The target was a gamma-butyrobetaine hydroxylase-like N-terminal domain-containing protein: MKPTDIQIIGEEMAIKWDNGDESFVRLAKLRKACPCAGCKGEMDVMGNLYKGPDRPYKLSSFRIRTIKYVGGYAIQPTWEDDHSSGLFAFDYLRAVADSPGDE

The starting binder was an antibody Fv: VH: QVQLVQSGAEVKKPGASVKVSCKASGYTFTNYAINWMRQAPGQGLEWMGWIFPNNGATTYADKFQGRVTFTLDTSISTAYMELSRLRSDDTAVYYCARGRINPDTDLDFDIWGQGTLVTVSS VL: DVVMTQSPLSLPVTLGQPASISCRSSQSLGPYIDDNQLHWYLQKPGQSPQLLIYELSNRLSGVPDRFSGSGSGTDFTLKISRVEAEDVGVYYCMQNQISSFTFGQGTKLEIK

Modelled complex:
Amino acid sequence: MKPTDIQIIGEEMAIKWDNGDESFVRLAKLRKACPCAGCKGEMDVMGNLYKGPDRPYKLSSFRIRTIKYVGGYAIQPTWEDDHSSGLFAFDYLRAVADSPGDE
Amino acid sequence: QVQLVQSGAEVKKPGASVKVSCKASGYTFTNYAINWMRQAPGQGLEWMGWIFPNNGATTYADKFQGRVTFTLDTSISTAYMELSRLRSDDTAVYYCARGRINPDTDLDFDIWGQGTLVTVSS
Amino acid sequence: DVVMTQSPLSLPVTLGQPASISCRSSQSLGPYIDDNQLHWYLQKPGQSPQLLIYELSNRLSGVPDRFSGSGSGTDFTLKISRVEAEDVGVYYCMQNQISSFTFGQGTKLEIK
């Protein structure tokens, strides 16, 4: 399943999918789901998170400056705090958007 | 040296299938996606889709959905494209090219195979 | 679908003279999408396409500095400051769309 359009509307990312679905995901939720090692933290041998992200978030951590399309299979946001190491494959992006969140 | 080497030319009748191979060497096969393009005689380039060698995930361009299948054999660093129910307007040169996975270090379609001519005639 | 339109489709040039190729997308990628996802390829006679310029203006290693790329939004340009015989071939722009790749129809450069 692939996105056909992505827009930033207020504090959310709006995603249109090729099957006609639409997703709205809060930017803070998306940032907290960033798959890079610095954002995911470190896991023990049981798969439990034992160390949180490398640095604290600030307000600019939840604002997107730009998005790069990667090969037709992922997006790479650059956040206003200069973070850009997270690569969101479309299946993961959909899973984050569909998951229940605390935001 | 990094290269993609494709299988040889094919002549097919309408309604048949063709399977083109693309063997990679000189780089870690799972670091790049494999993309397929085609070029009809005297025409431009047309993207057909991609496959990820590391997990076998695929995407097909809408025009080819239902007629094309991408597969791979990672043990020999080889990707395959199979196009079924061939028509005369499928006559083209078919190319594989590698596509980036890591946007910080990789480039899209920086290496192409030499091309495979597929001729579909009655 | 986004269409990439190249102009001209045929470009006869005298050796040593400049050449300019235009590429226009039918719509922009959007206000947050980096416009630098536009690339140029050269297909010399009888050869596979080869990457020339990536991400708008970056020359691939080994590409002569007489090639330059520029543009933004929907309008993009490849320039060759002094055409040489080895530059003959078909030039394609390509843009990385959100879930696909889209090529222009090609510009055939030839020496007149």

The site centered on the target's I67–V70 strand and the G71–G72 turn leading to Y73. Light-chain loops met this strand and the target's N-terminal segment, while heavy-chain loops gathered around the turn and Y73. Residues are numbered sequentially along each chain, not by an antibody scheme. All structures and binding effects described here were computed, not measured. Each candidate was built on the best design so far, the incumbent, and compared with it.

The first candidate, heavy-chain W50→F in CDR-H2, was predicted to bind worse. The tryptophan had lain against target G72 and Y73 and hydrogen-bonded to the G71 backbone. Phenylalanine has no donor for that bond, which may have left the turn less securely held, although the mutant could not be placed reliably.

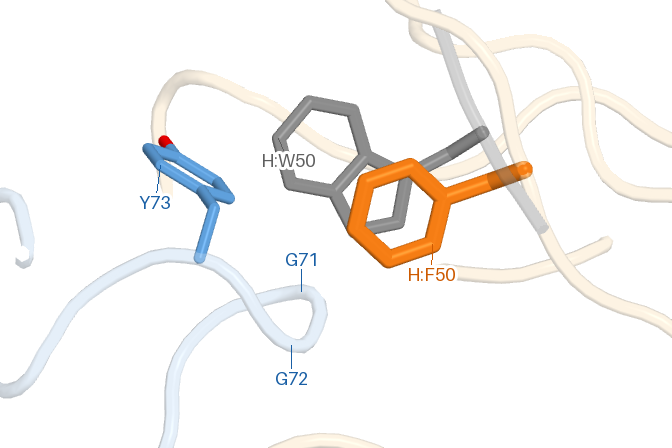
Heavy-chain W50→F beside target G71, G72 and Y73, with the old side chain gray, the new one orange and the target blue. Here and below, any dashes link polar atoms that lie close in one sampled model; the discussion ignores those that don't recur across predictions.

Heavy-chain T59→E, also in CDR-H2, gave a large predicted loss. The threonine had rested against target K2. A glutamate might seem a natural partner for that lysine, but no dependable complex emerged to support a salt bridge. A nearby opposite charge was evidently not enough.

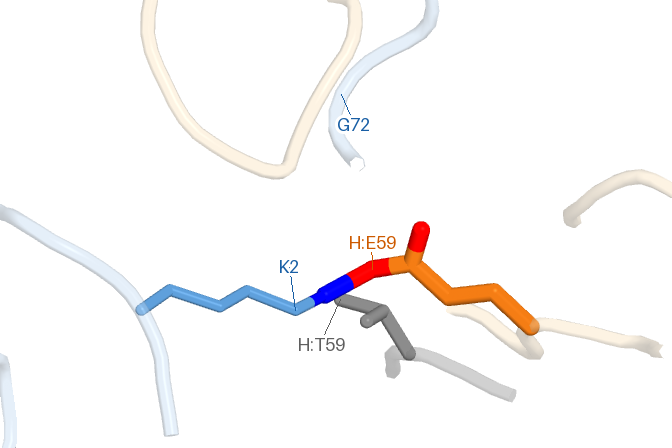
Heavy-chain T59→E with target K2 and G72.

Light-chain S99→A in CDR-L3 was predicted to bind far more weakly. The serine had also touched target K2, and without it the binding geometry became uncertain. Alanine lacks only the hydroxyl, so that small polar group probably mattered, either to the interface or to the loop's shape.

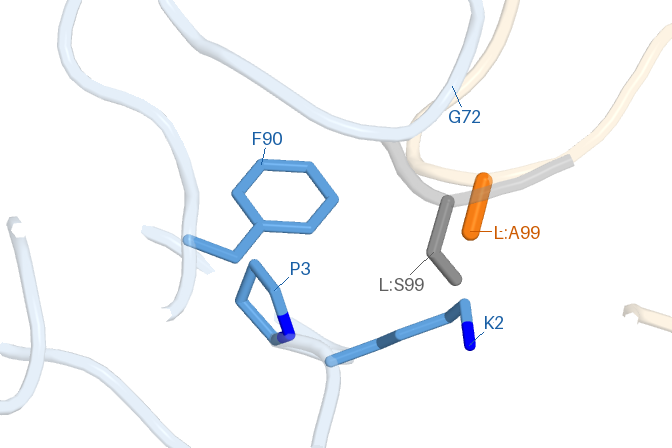
Light-chain S99→A with target K2, P3, G72 and F90.

Heavy-chain D104→N and light-chain Y32→H together were predicted to diminish binding sharply. The CDR-H3 aspartate had only grazed target Q76, whereas the CDR-L1 tyrosine had leaned on target I8 and paired its backbone with that of I67. A smaller, more polar histidine might cover I8 poorly, but the complex was unresolved and neither mutation was tested alone.

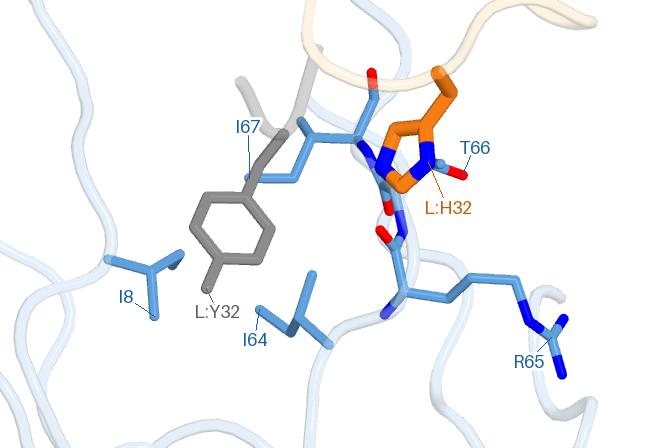
Light-chain Y32→H, laid onto the earlier pose, near target I8 and I64–I67.

With heavy-chain T59→S and light-chain F101→T, predicted binding was much weaker. The original residues had contacted target K2 and G71, respectively, and the mutant had no trustworthy placement. Both mutations removed nonpolar surface, including a CDR-L3 ring suited to lying over exposed glycine backbone, and either could have been responsible.

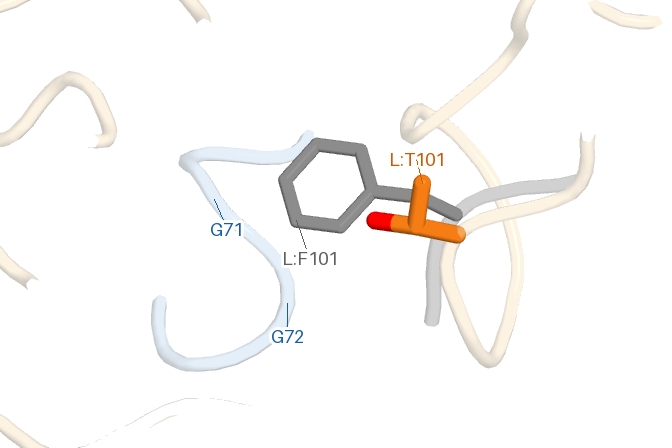
Light-chain F101→T, superimposed on the earlier pose, beside target G71 and G72.

Light-chain I33→P in CDR-L1 brought a large predicted loss. The isoleucine had nestled against target I67 and Y69, while its neighbors, light-chain Y32 and D34, made backbone hydrogen bonds with target I67. No convincing arrangement was found for the mutant. Proline may have both reduced the packing and bent this segment out of register.

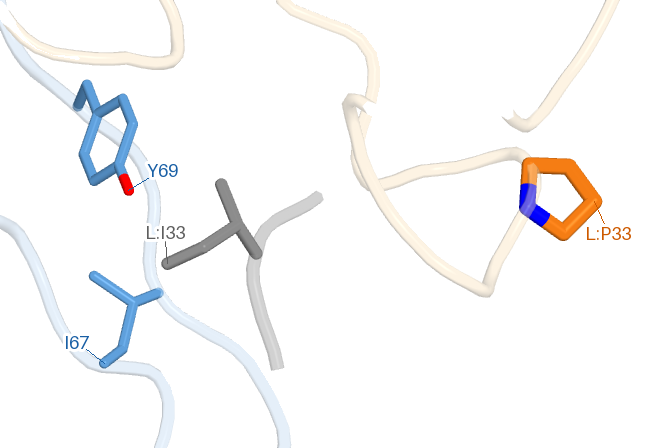
Light-chain I33→P, laid onto the earlier pose, with target I67 and Y69.

The candidate carrying heavy-chain A33→W in CDR-H1 was predicted to bind far worse. Alanine's methyl group had already reached target Y73, suggesting little room for an indole. Crowding was thus a plausible cause, though the new contacts could not be established.

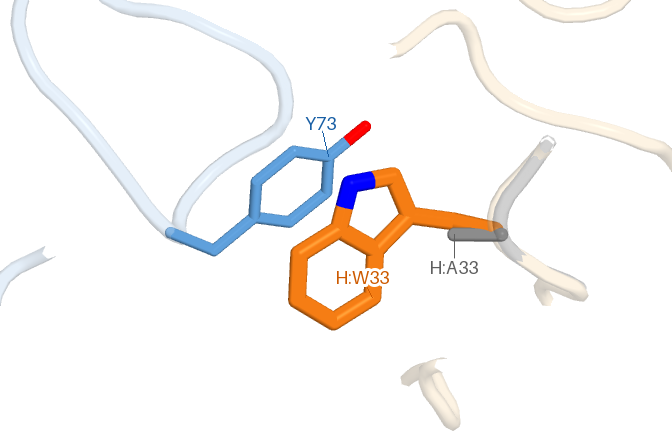
Heavy-chain A33→W, overlaid on the earlier pose, beside target Y73.

Combining heavy-chain G99→M with light-chain S99→L was predicted to diminish binding greatly. The CDR-H3 glycine had brushed target Y73, and the serine had met target K2. Both mutations put bulk where a small residue had been, and no clear binding mode remained. Their separate effects were unknown, although loss of the serine hydroxyl was again a suspect.

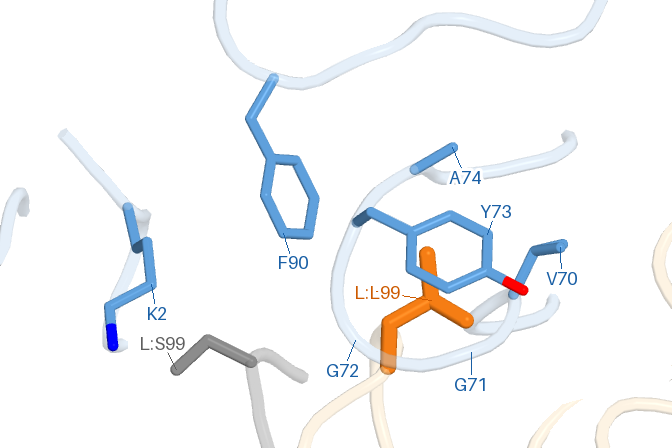
Light-chain S99→L, laid onto the earlier pose, among target K2, V70–A74 and F90.

Heavy-chain D108→T in CDR-H3 made predicted binding much weaker. The aspartate had only a glancing contact with target G71, too little to explain the result, and the mutant's position was uncertain. Perhaps the aspartate helped organize its own loop.

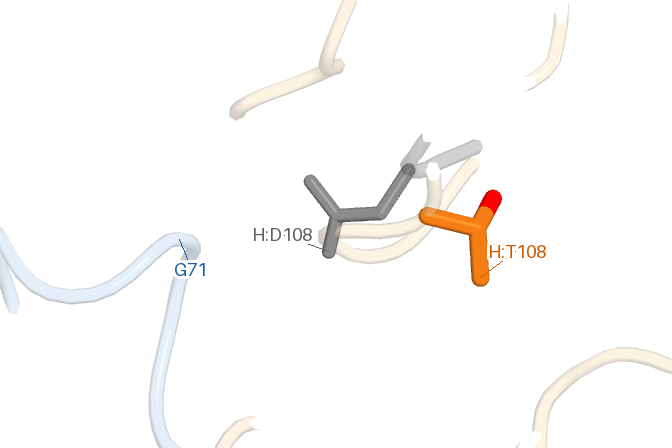
Heavy-chain D108→T, superimposed on the earlier pose, near target G71.

Heavy-chain D104→I produced a large predicted loss. The aspartate's marginal contact with target Q76 offered no explanation, and there was no reliable new complex to inspect. Both candidates lacking this carboxylate had fared badly, consistent with a role for its charge or its influence on CDR-H3 shape.

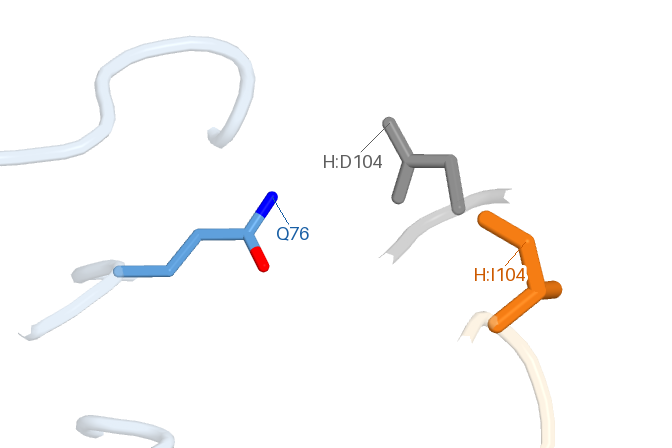
Heavy-chain D104→I with target Q76.

Light-chain N96→P in CDR-L3 left predicted binding about unchanged, so the starting design remained the incumbent. The asparagine had packed against target Y69 and hydrogen-bonded to its backbone, whereas proline scarcely reached it. A bond from the heavy-chain R100 backbone to target Y73 also disappeared. These interactions were apparently dispensable, or proline's rigidity offset their loss.

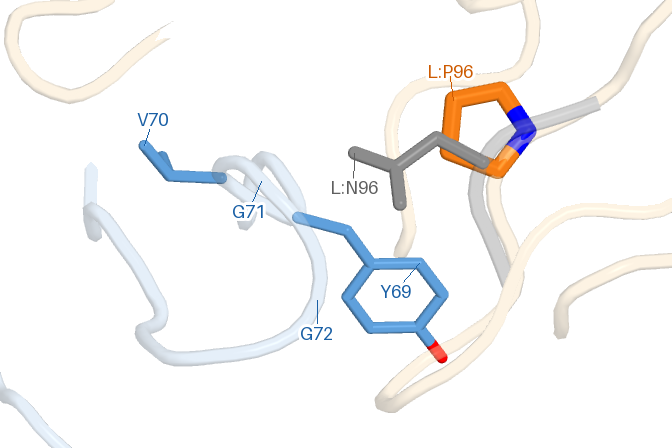
Light-chain N96→P alongside target Y69–G72.

Light-chain S99→V was predicted to bind much more weakly. The serine's contact with target K2 gave way to an ill-defined complex. Alanine, valine and, in a pair, leucine had now all accompanied large losses, pointing more toward a need for the hydroxyl than toward size alone.

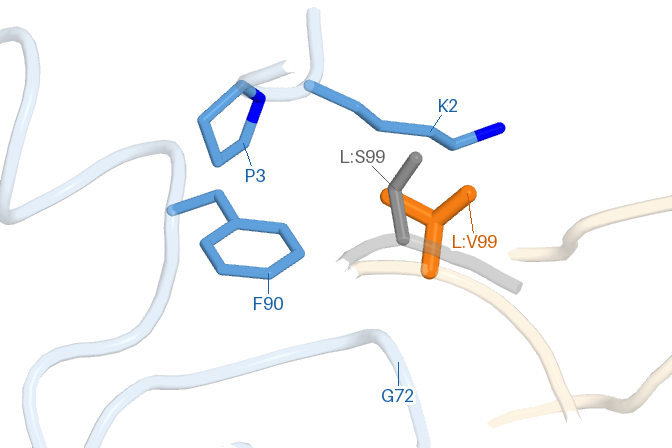
Light-chain S99→V with target K2, P3, G72 and F90.

Heavy-chain W50→F together with light-chain N96→E was predicted to bind better, and this candidate became the incumbent. The phenylalanine still covered target G72 and Y73 but lacked tryptophan's bond to G71. The glutamate kept the packing against target Y69 while shifting its hydrogen bond from the Y69 backbone to that of G71. The heavy-chain R100 backbone lost its bond to target Y73.

Because heavy-chain W50→F alone had been unfavorable, light-chain N96→E made the difference in that background, plausibly by securing the turn from the other chain. Whether the glutamate would have helped alongside tryptophan was not tested.

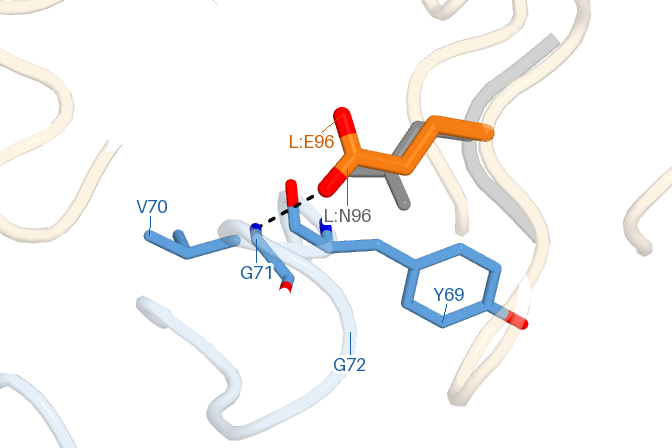
Light-chain N96→E alongside target Y69–G72.

On this new background, heavy-chain I101→G in CDR-H3 gave a predicted loss. Glycine preserved the backbone hydrogen bond to target Y73 but gave up isoleucine's packing against it. Light-chain L29 also parted from target Y69, while the heavy-chain R100 backbone regained its bond to target Y73. The recovered bond apparently could not make up for the missing nonpolar contact or a looser loop.

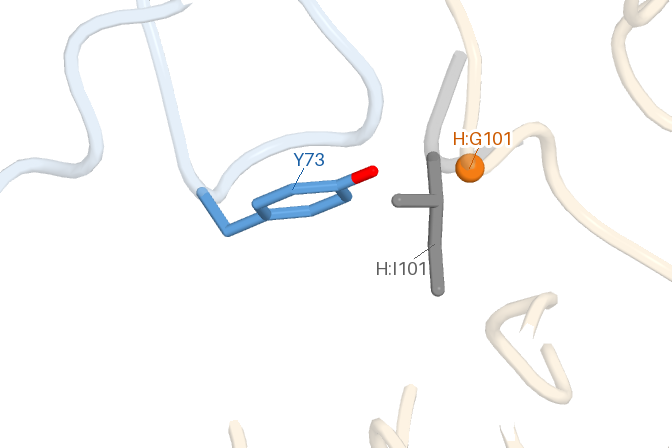
Heavy-chain I101→G beside target Y73.

Light-chain Q97→G in CDR-L3 was predicted to boost binding and was carried forward. Glutamine had only skimmed target Y69, and glycine made similarly faint contact with Y69 and G72. Neighboring light-chain E96 stopped packing against target Y69. The contacts did not account for the gain, though glycine's flexibility may have let the loop settle with less strain.

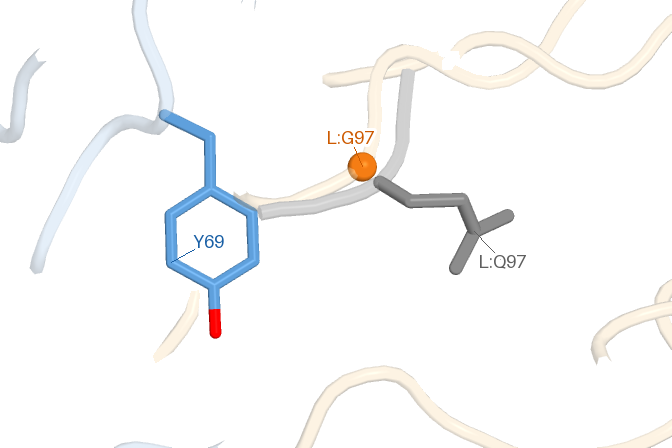
Light-chain Q97→G near target Y69.

With heavy-chain F52→L in CDR-H2, the antibody was predicted to bind more tightly, and the mutation joined the incumbent. Leucine lay against target Y73 just as phenylalanine had, while packing was lost between light-chain Q37 and target K68 and between light-chain S99 and target K2. No added contact explained the result; the smaller hydrophobic side chain may simply have fitted the tyrosine better.

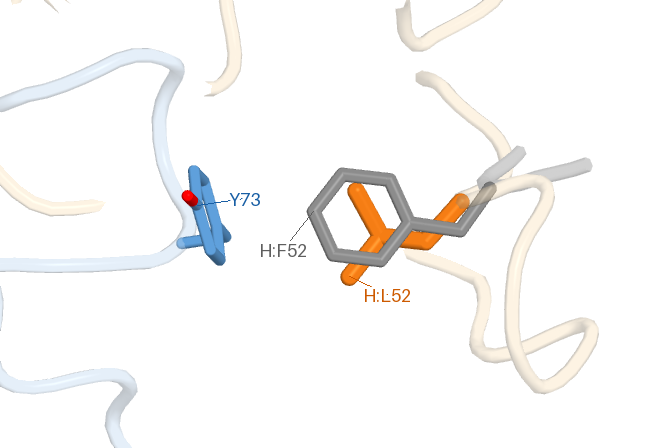
Heavy-chain F52→L beside target Y73.

Heavy-chain D106→N with light-chain G30→P made no appreciable difference to predicted binding, and the incumbent stayed. The CDR-H3 position had no consistent target contact before or after, while the CDR-L1 proline came just within reach of target I6. Light-chain Y32 gained a hydrogen bond to the target I6 backbone and contact with Q7, and heavy-chain T59 met target K2, but light-chain L29 left target Y69. New contacts thus did not guarantee a predicted gain.

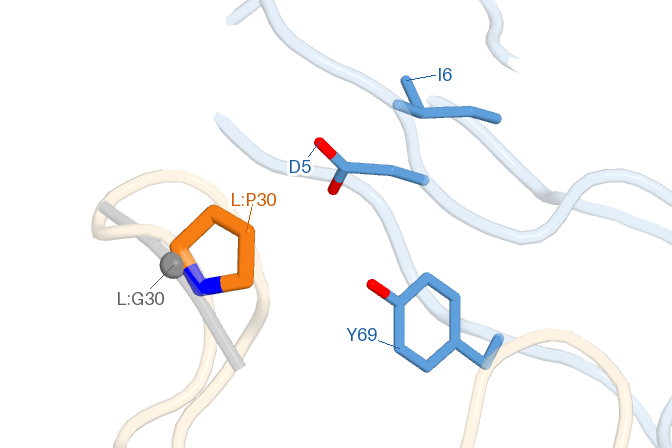
Light-chain G30→P with target D5, I6 and Y69.

The best design carried heavy-chain W50→F and F52→L with light-chain N96→E and Q97→G, and was predicted to bind far better than the starting antibody: VH: QVQLVQSGAEVKKPGASVKVSCKASGYTFTNYAINWMRQAPGQGLEWMGFILPNNGATTYADKFQGRVTFTLDTSISTAYMELSRLRSDDTAVYYCARGRINPDTDLDFDIWGQGTLVTVSS VL: DVVMTQSPLSLPVTLGQPASISCRSSQSLGPYIDDNQLHWYLQKPGQSPQLLIYELSNRLSGVPDRFSGSGSGTDFTLKISRVEAEDVGVYYCMQEGISSFTFGQGTKLEIK

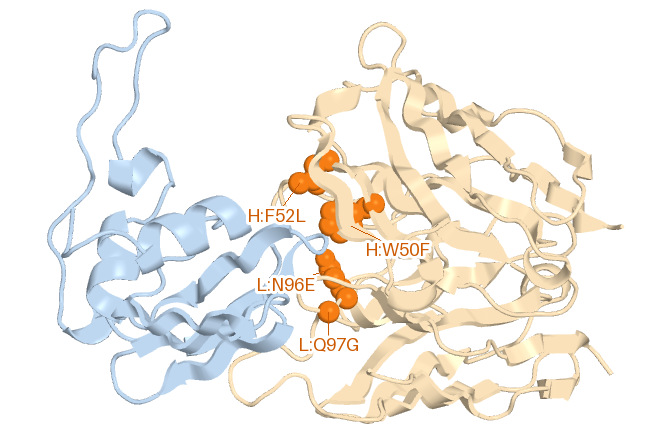
The whole final complex, with the target pale blue, the binder pale orange and side chains differing from the start as orange spheres.

Overall, the predictions favored a binder that hydrogen-bonded to this target's exposed backbone and surrounded its tyrosines with well-fitted nonpolar groups. Along the strand, light-chain Y32 and D34 paired backbone to backbone with target I67, light-chain Q37 and heavy-chain R100 bonded to the target Y69 backbone, and acidic light-chain E55 formed a salt bridge with target K68. Aliphatic light-chain L29, I33 and I98 enclosed target Y69. At the turn, the rings of light-chain F101 and heavy-chain F50 covered the target's glycines, while heavy-chain L52 and I101 supplied aliphatic packing for target Y73. In CDR-L3, the preferred combination was light-chain E96 to accept a bond from the target G71 backbone, a flexible glycine beside it, and a small polar light-chain S99, which ended up bonded to the target P3 backbone.

The predictions disfavored great bulk at heavy-chain A33, a negative charge at heavy-chain T59, proline at light-chain I33, nonpolar replacements for light-chain S99, and removal of the heavy-chain I101 side chain. They also argued against giving up the hydrogen bond to target G71 without a substitute, and for keeping heavy-chain D104 and D108, however little those aspartates touched the target.